Target, a type II toxin-antitoxin system PemK/MazF family toxin from Clostridium: MKCGQGLLLEMDYADGERITKKRPFLVIEVSEKKIKVLNVSSSKNKEHKLGFKSNKRINKYNPPFLKPSFVKLDALYIIEKDSRLKHFLLNNGRKIFPLELENIIESFYDFKKNNTVLQKNTSIDEILKVNAEALSEVAAAK

Starting design, an 80-residue minibinder: SLRETIESYDFDEDPDDFARLLVRYARSRGGKGLDAYLMVAAFSAWQNGELSSEELRRALLAFFPLDQAEARRTGHPPEN

Structure prediction before any mutation:
Amino acid sequence: MKCGQGLLLEMDYADGERITKKRPFLVIEVSEKKIKVLNVSSSKNKEHKLGFKSNKRINKYNPPFLKPSFVKLDALYIIEKDSRLKHFLLNNGRKIFPLELENIIESFYDFKKNNTVLQKNTSIDEILKVNAEALSEVAAAK
Amino acid sequence: SLRETIESYDFDEDPDDFARLLVRYARSRGGKGLDAYLMVAAFSAWQNGELSSEELRRALLAFFPLDQAEARRTGHPPEN
């Protein structure tokens, strides 16, 4: 896993609300045992949400995201690092433009200084269980 | 110096430190350095498999002196 990569994952919201659809995430930090990711949302039909200080437009979103998008700064997702996460990489693991990545990281920590940021830790086992269909598709392609 | 760093850097060993160096340089140009931006764009292409390390080094060595010449003409030279 590398900073600036995108992941497509089914993962509940940081406030505990269940969601059953896959969402894009941006990797902003990689350590020995964990990765930190922020949720990314398409801005199509959500342009009013770009006015919230917790939402930051991604100007050079492609790669790795396919649509005009914004990143949500108010929830930090922390995932156990595991090589099997490579199966969820968007756009063949291509990384976001370096200047864009640094702008996003700075905006996140600036937001965190004065605002509540929810944190959600998720084990690799939970990720693999919830996302089993993607793993089955990889195994079938052998 | 930045030029000396570009000439000798092993992009495969620690690309993230080099990316931060380039981003810091491009920001110091404050949107007036097209060639500085193109250095970041060349690195982005390299990190995504569109350029080899040799092609990246060549591009950086081409763009950096052009940016420095423009900075001297405008009286706003950046420092690394």
């Amino acid at each position: 896993m590398k900073c600036g990569q995108g992941l497509l994952l089914e993962m509940d919201y940081a406030d505990g609300e269940r969601i059953t659809k896959k969402r894009p995430f941006l990797v902003i930090e990689v350590s020995e045992k964990k990765i930190k990711v922020l949720n990314v949302s398409s801005s199509k039909n959500k342009e009013h949400k770009l006015g919230f200080k917790s939402n930051k437009r991604i100007n050079k979103y492609n790669p790795p995201f396919l649509k005009p998008s914004f990143v949500k700064l108010d929830a930090l997702y922390i995932i156990e690092k595991d090589s099997r996460l490579k199966h969820f990489l968007l756009n063949n693991g291509r990384k976001i433009f370096p200047l864009e990545l640094e702008n996003i990281i700075e905006s996140f920590y600036d937001f965190k200084k004065n605002n509540t940021v929810l944190q959600k830790n998720t084990s690799i086992d939970e990720i693999l269980k919830v996302n089993a269909e993607a793993l089955s598709e990889v195994a079938a392609a052998k | 110096s930045l030029r000396e760093t570009i000439e000798s850097y092993d992009f495969d060993e620690d690309p993230d430190d080099f990316a931060r160096l380039l981003v810091r340089y491009a920001r110091s140009r404050g949107g007036k350095g097209l060639d500085a931006y193109l250095m970041v764009a060349a690195f982005s292409a390299w990190q995504n498999g569109e350029l080899s390390s040799e092609e990246l080094r060549r591009a950086l060595l081409a763009f950096f002196p052009l940016d420095q010449a423009e900075a001297r003409r405008t009286g706003h030279p950046p420092e690394n």

The site centers on a target loop, R94 to F97, and the helix that follows, which presents P98, L99, E102, N103 and E106. Its hydrophobic middle lies between a basic end and an acidic end. Binder helix 2 mainly faces the target helix, while binder helix 3 covers the loop and P98. All structures and changes in binding described here come from computation, not measurement. Each trial edits the best design so far, called the parent.

## Trial 1: V40K+N48S

Binder V40 rests against target F97 and P98, while binder N48 contacts target R94 and hydrogen-bonds to the K95 backbone. The pair is predicted to be very harmful and is dropped. No reliable binding pose emerges. Burying a lysine charge or shortening the hydrogen-bonding side chain could each be responsible.

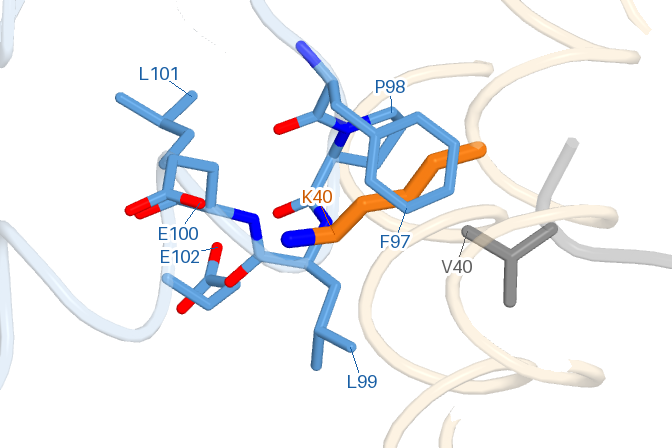
V40K overlaid on the parent's pose beside target F97, P98, L99, E100, L101 and E102, with the old side chain gray, the new one orange and target residues blue. In every panel, a dashed line is a polar contact in that particular model; the text follows the consensus of the predictions, so the two can differ.

## Trial 2: A59L+P78S

Binder A59, in helix 4, and P78, in a loop, make no consistent contact with the target. Together the edits are computed to be favorable, and both are carried forward. The new residues also stay off the target, so contacts do not explain the gain, and neither edit can be credited alone.

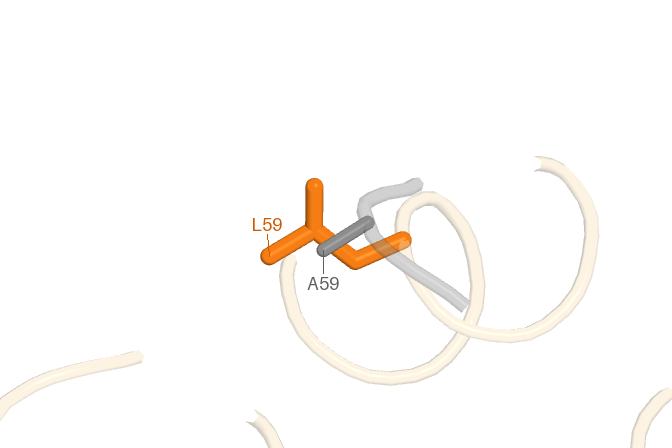
A59L, with no target residue near enough to draw.

## Trial 3: F43Y

Binder F43, in helix 3, lies against target P98. Adding a hydroxyl is predicted to weaken binding, so the parent stands. Tyrosine keeps the contact, and binder R27 picks up one with target L99. The hydroxyl may shed water without finding a hydrogen-bond partner, though the contacts reveal no clear cause.

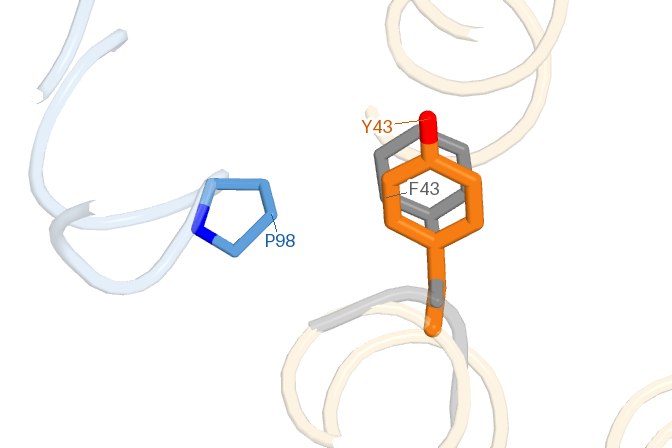
F43Y beside target P98.

## Trial 4: N48D

Binder N48, at the end of helix 3, touches target R94 and bonds to the K95 backbone. Aspartate is computed to be strongly unfavorable and is not kept. The variant cannot be placed with confidence. Aspartate has nearly the shape of asparagine but is charged and cannot donate a side-chain hydrogen bond, which suggests that the neutral amide matters.

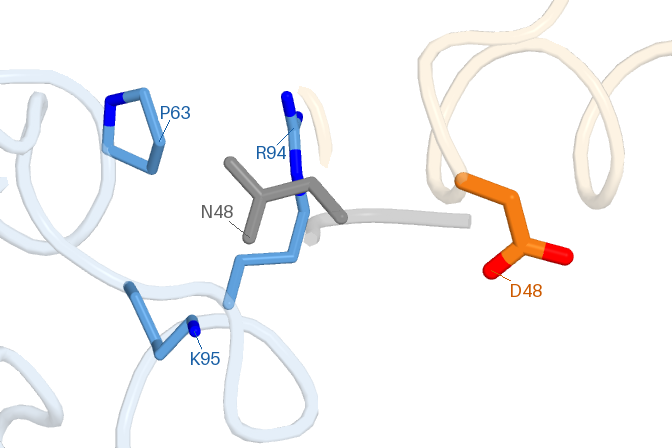
N48D with target P63, R94 and K95.

## Trial 5: V23L

Binder V23, in helix 2, nestles among target P98, L99 and E102. Leucine is predicted to weaken binding greatly, and valine stays. The model finds no dependable pose. Because both residues are hydrophobic, the likely problem is leucine's longer reach in a tight space.

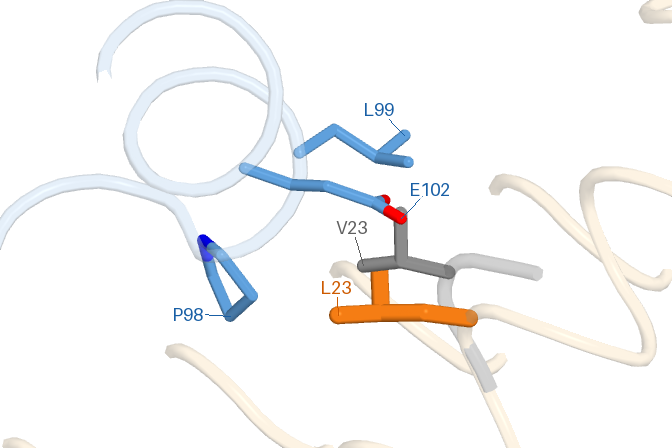
V23L with target P98, L99 and E102.

## Trial 6: V23F

The same valine, set against target P98, L99 and E102, now becomes aromatic. This edit is predicted to be very harmful and is discarded. The pose is again uncertain. Taken with leucine, the result points to a size limit that extra hydrophobic surface cannot offset.

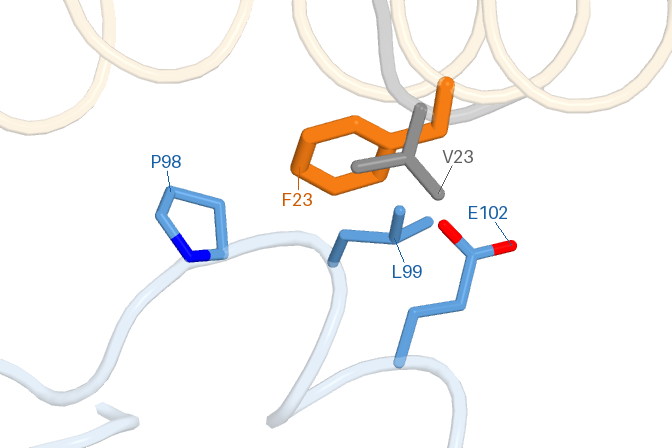
V23F with target P98, L99 and E102.

## Trial 7: R27L

Binder R27, in helix 2, forms a hydrogen bond with target N103 and a salt bridge with E106. The edit is computed to be highly unfavorable, leaving the parent unchanged. No trustworthy complex results. Leucine can make neither polar interaction, so the binder probably loses an anchor at the acidic end of the site.

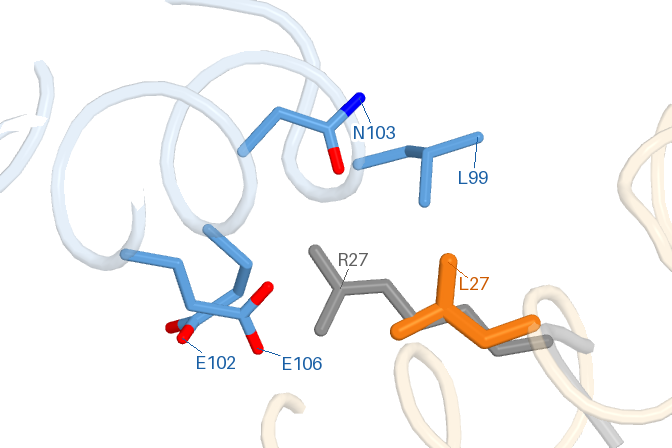
R27L overlaid on the parent's pose, with target L99, E102, N103 and E106.

## Trial 8: Q47E

Binder Q47, in helix 3, contacts target K95 and P98 and hydrogen-bonds to the I96 backbone. Glutamate is predicted to weaken binding sharply and is rejected. The binder's placement becomes unreliable. As with N48D, an amide turns into a carboxylate, plausibly removing a donor that the target backbone needs.

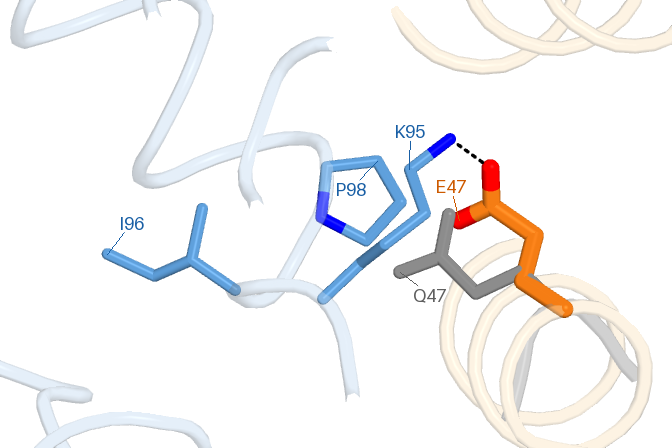
Q47E with target K95, I96 and P98.

## Trial 9: A26Y

Binder A26, in helix 2, has no lasting contact with the target. Tyrosine is predicted to strengthen binding and joins the parent. The new side chain reaches target L99. It probably extends the interface by covering hydrophobic surface that alanine is too short to reach.

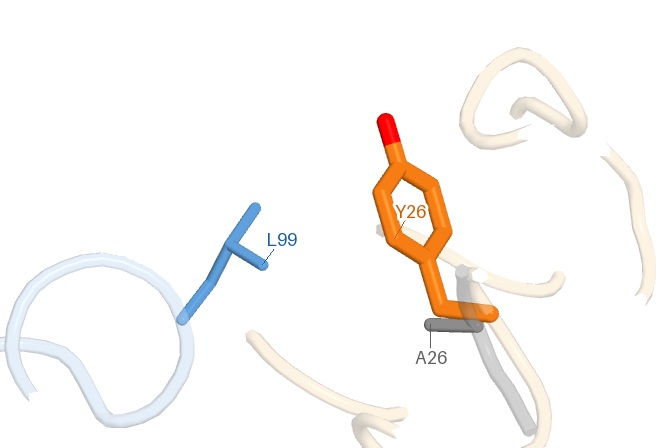
A26Y beside target L99.

## Trial 10: A19R

Binder A19, in helix 2, only grazes target P98. Arginine is computed to be very unfavorable, so alanine remains. No well-defined pose is found. A light contact need not mean spare room, and a long, charged side chain may crowd P98 or be repelled by target K95.

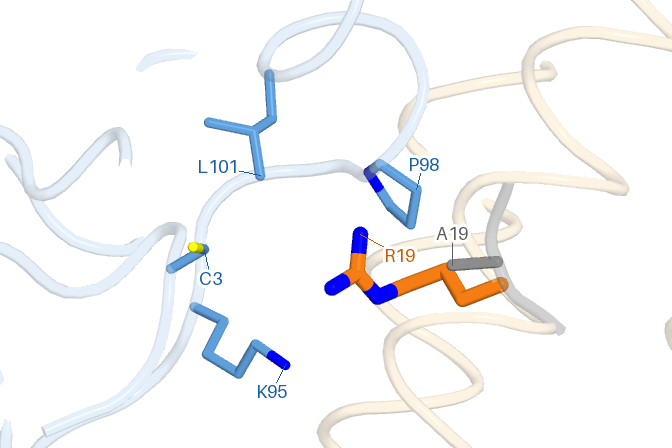
A19R overlaid on the parent's pose, with target C3, K95, P98 and L101.

## Trial 11: Q47E

This edit recurs on the parent carrying Y26, where binder Q47 still meets target K95, P98 and the I96 backbone. It is predicted to be harmful, by a smaller margin than before, and is dropped. E47 contacts K95 and forms a salt bridge with it, but loses P98 and the backbone bond, and binder F43 also leaves P98. The new charge pair apparently does not repay these losses.

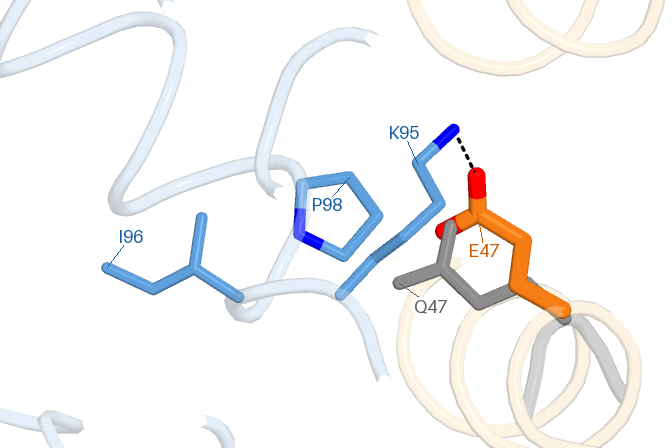
Q47E beside target K95, I96 and P98.

## Trial 12: E79G

Binder E79 sits in the C-terminal loop without a persistent target contact. Glycine is predicted to be harmless but brings no clear gain, and the parent is retained. G79 likewise stays off the target, which probably explains the tolerance. Binder Q47 loses its contact with target P98 at no evident cost.

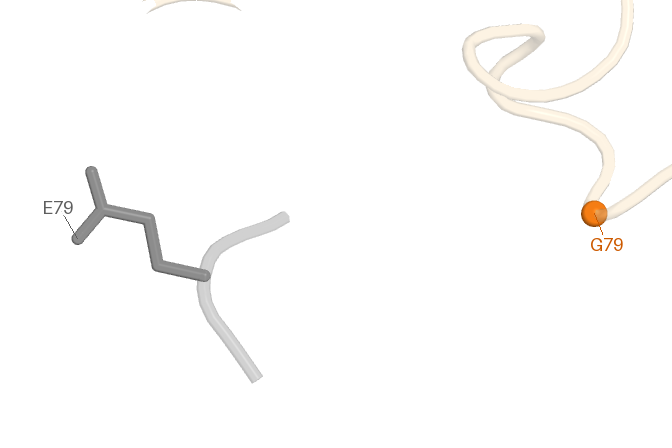
E79G, with the parent overlaid on the new pose and no target residue near enough to draw.

## Trial 13: Y26F+Q47M

Binder Y26 covers target L99, and binder Q47 engages target K95, P98 and the I96 backbone. The pair is computed to be unfavorable and is set aside. F26 and M47 preserve the packing at their positions, but the backbone bond disappears. Target P98 gains a contact with binder A19 and loses one with F43. The missing hydrogen bond is a plausible cause, although Y26F may contribute.

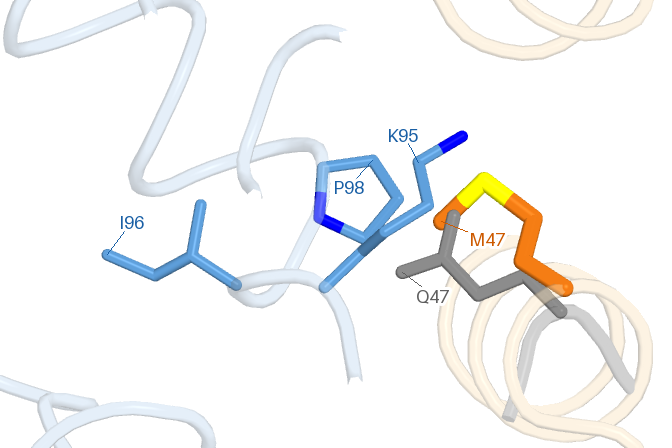
Q47M with target K95, I96 and P98.

## Trial 14: D35Y

Binder D35, in helix 3, makes no regular contact with the target. Tyrosine is predicted to be helpful, and this variant becomes the parent. Y35 makes none either, so the contacts leave the gain unexplained. An indirect effect on the binder's charge or internal packing is possible.

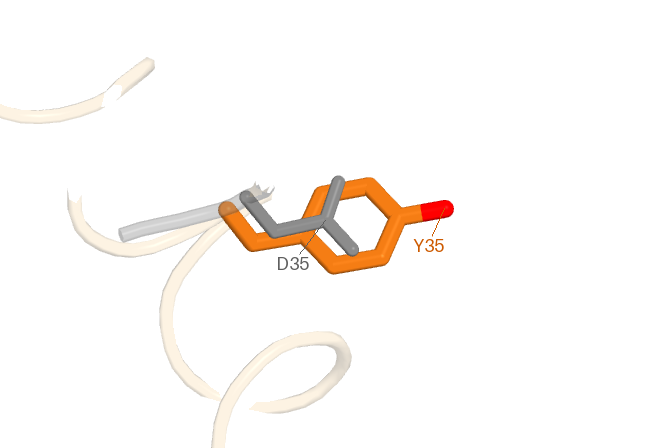
D35Y, with no target residue within drawing range.

## Trial 15: S44M

Binder S44, in helix 3, sits against target F97 and P98. Methionine is predicted to weaken binding severely and is not adopted. The complex has no convincing pose. The two chains probably approach so closely here that a long side chain holds them apart, even though it is hydrophobic.

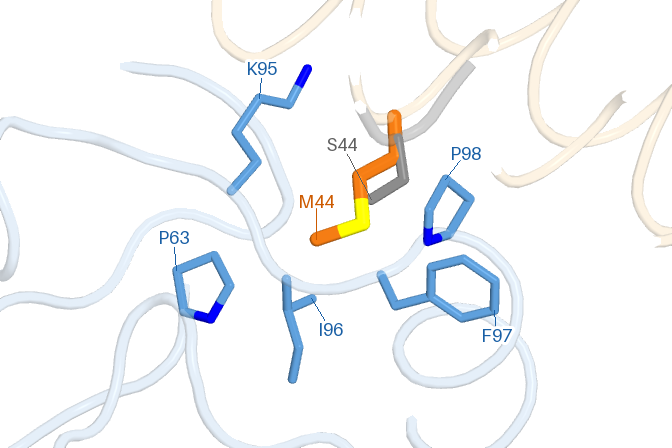
S44M with target P63, K95, I96, F97 and P98.

## Trial 16: A41V

Binder A41, in helix 3, touches target F97. The edit is computed to be roughly neutral, and the parent keeps alanine. Valine maintains the same contact, suggesting room for a little more bulk but no reward for it.

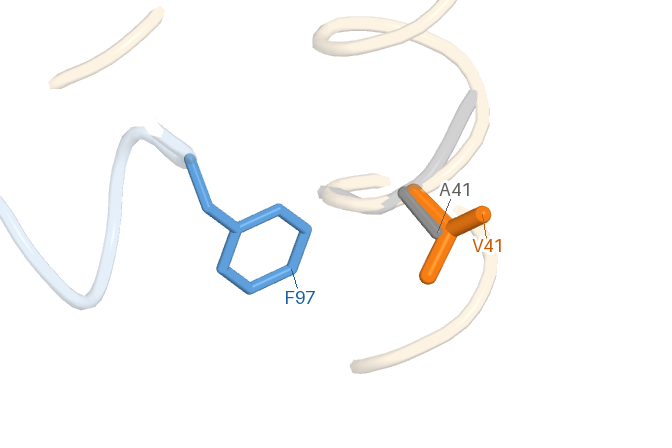
A41V beside target F97.

## Trial 17: V40I+Q47E

Binder V40 contacts target F97 and P98, while binder Q47 contacts target K95 and P98 and bonds to the I96 backbone. The combination is predicted to be very harmful and is discarded. I40 keeps both its partners, but E47 again trades P98 and the backbone bond for a K95 salt bridge. Binder R20 also loses target E102. Q47E probably explains much of the damage, given its earlier results, and the share due to V40I is unknown.

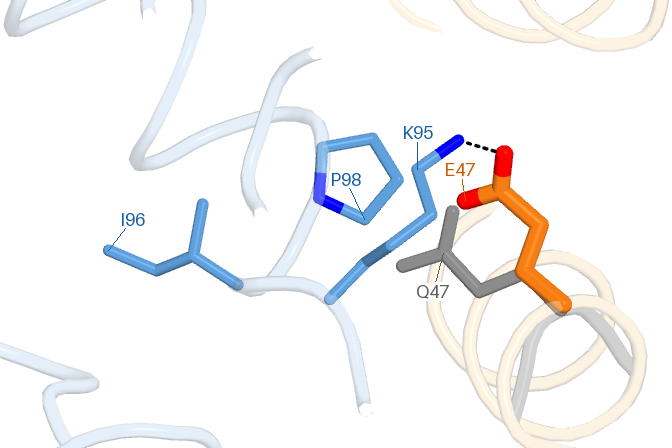
Q47E with target K95, I96 and P98.

## Trial 18: A41W

Binder A41, which rests on target F97, is replaced by the largest side chain. Tryptophan is computed to be strongly unfavorable, so the parent stands. W41 only brushes F97, binder R20 loses target E102, and binder Q47 loses its bond to target I96. Since valine is tolerated, the much larger ring probably shifts the binder across the site.

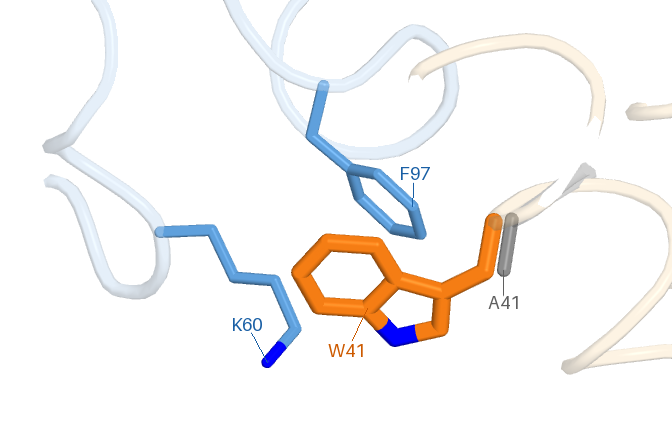
A41W with target K60 and F97.

## Trial 19: L21I+A41V

Binder L21, in helix 2, has no stable target contact, and binder A41 touches target F97. The pair is predicted to be harmless, with no clear benefit, and is not carried forward. I21 remains off the interface and V41 retains F97, consistent with the neutral result for A41V alone.

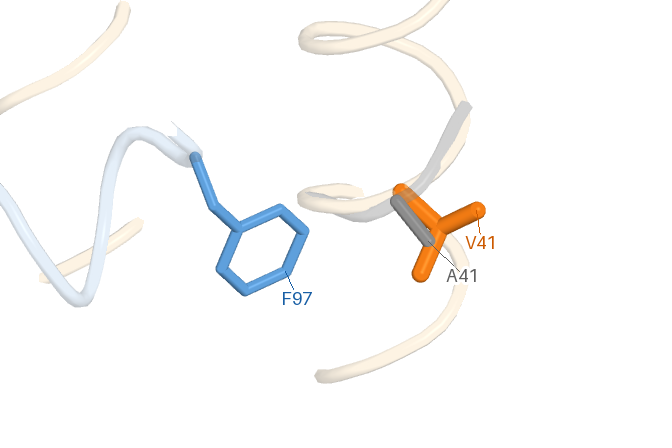
A41V next to target F97.

## Final design

The best design is the parent established in trial 14: SLRETIESYDFDEDPDDFARLLVRYYRSRGGKGLYAYLMVAAFSAWQNGELSSEELRRLLLAFFPLDQAEARRTGHPSEN

It carries A26Y+D35Y+A59L+P78S and is computed to be far more favorable than the starting design, with a confidently modelled interface. Among the changed residues, only Y26 consistently touches the target.

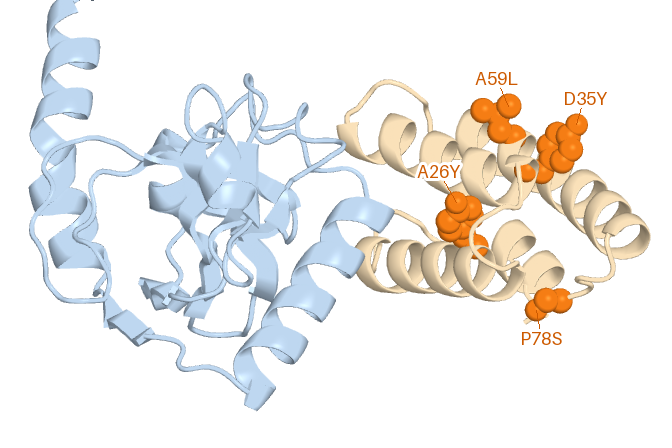
The final complex, with the target pale blue, the binder pale orange and side chains that differ from the start as orange spheres.

## What this target wants from a binder

The predictions favor a close fit around target F97, P98 and L99. On the binder, that means valine at 23, a nonpolar residue such as valine at 40, alanine or valine at 41, and small residues at 19 and 44. Aromatic side chains complete the patch, with Y37 on F97, phenylalanine in preference to tyrosine at 43 on P98, and Y26 on L99.

At the edges, the predictions favor the neutral amides of binder Q47 and N48, which bond to the target loop's backbone, and binder R27, which engages target N103 and E106. The modelled contacts of binder D16, R20 and E50 with target K95, E102 and R94, respectively, appear in both the starting and final designs but, like that of Y37, are untested. Away from the interface, Y35 and the pair L59 and S78 are favored for unclear reasons.

The predictions argue against long or bulky side chains at binder positions 19, 23, 41 and 44, against leucine at 27, and against acids at 47 or 48, even with basic target residues close by.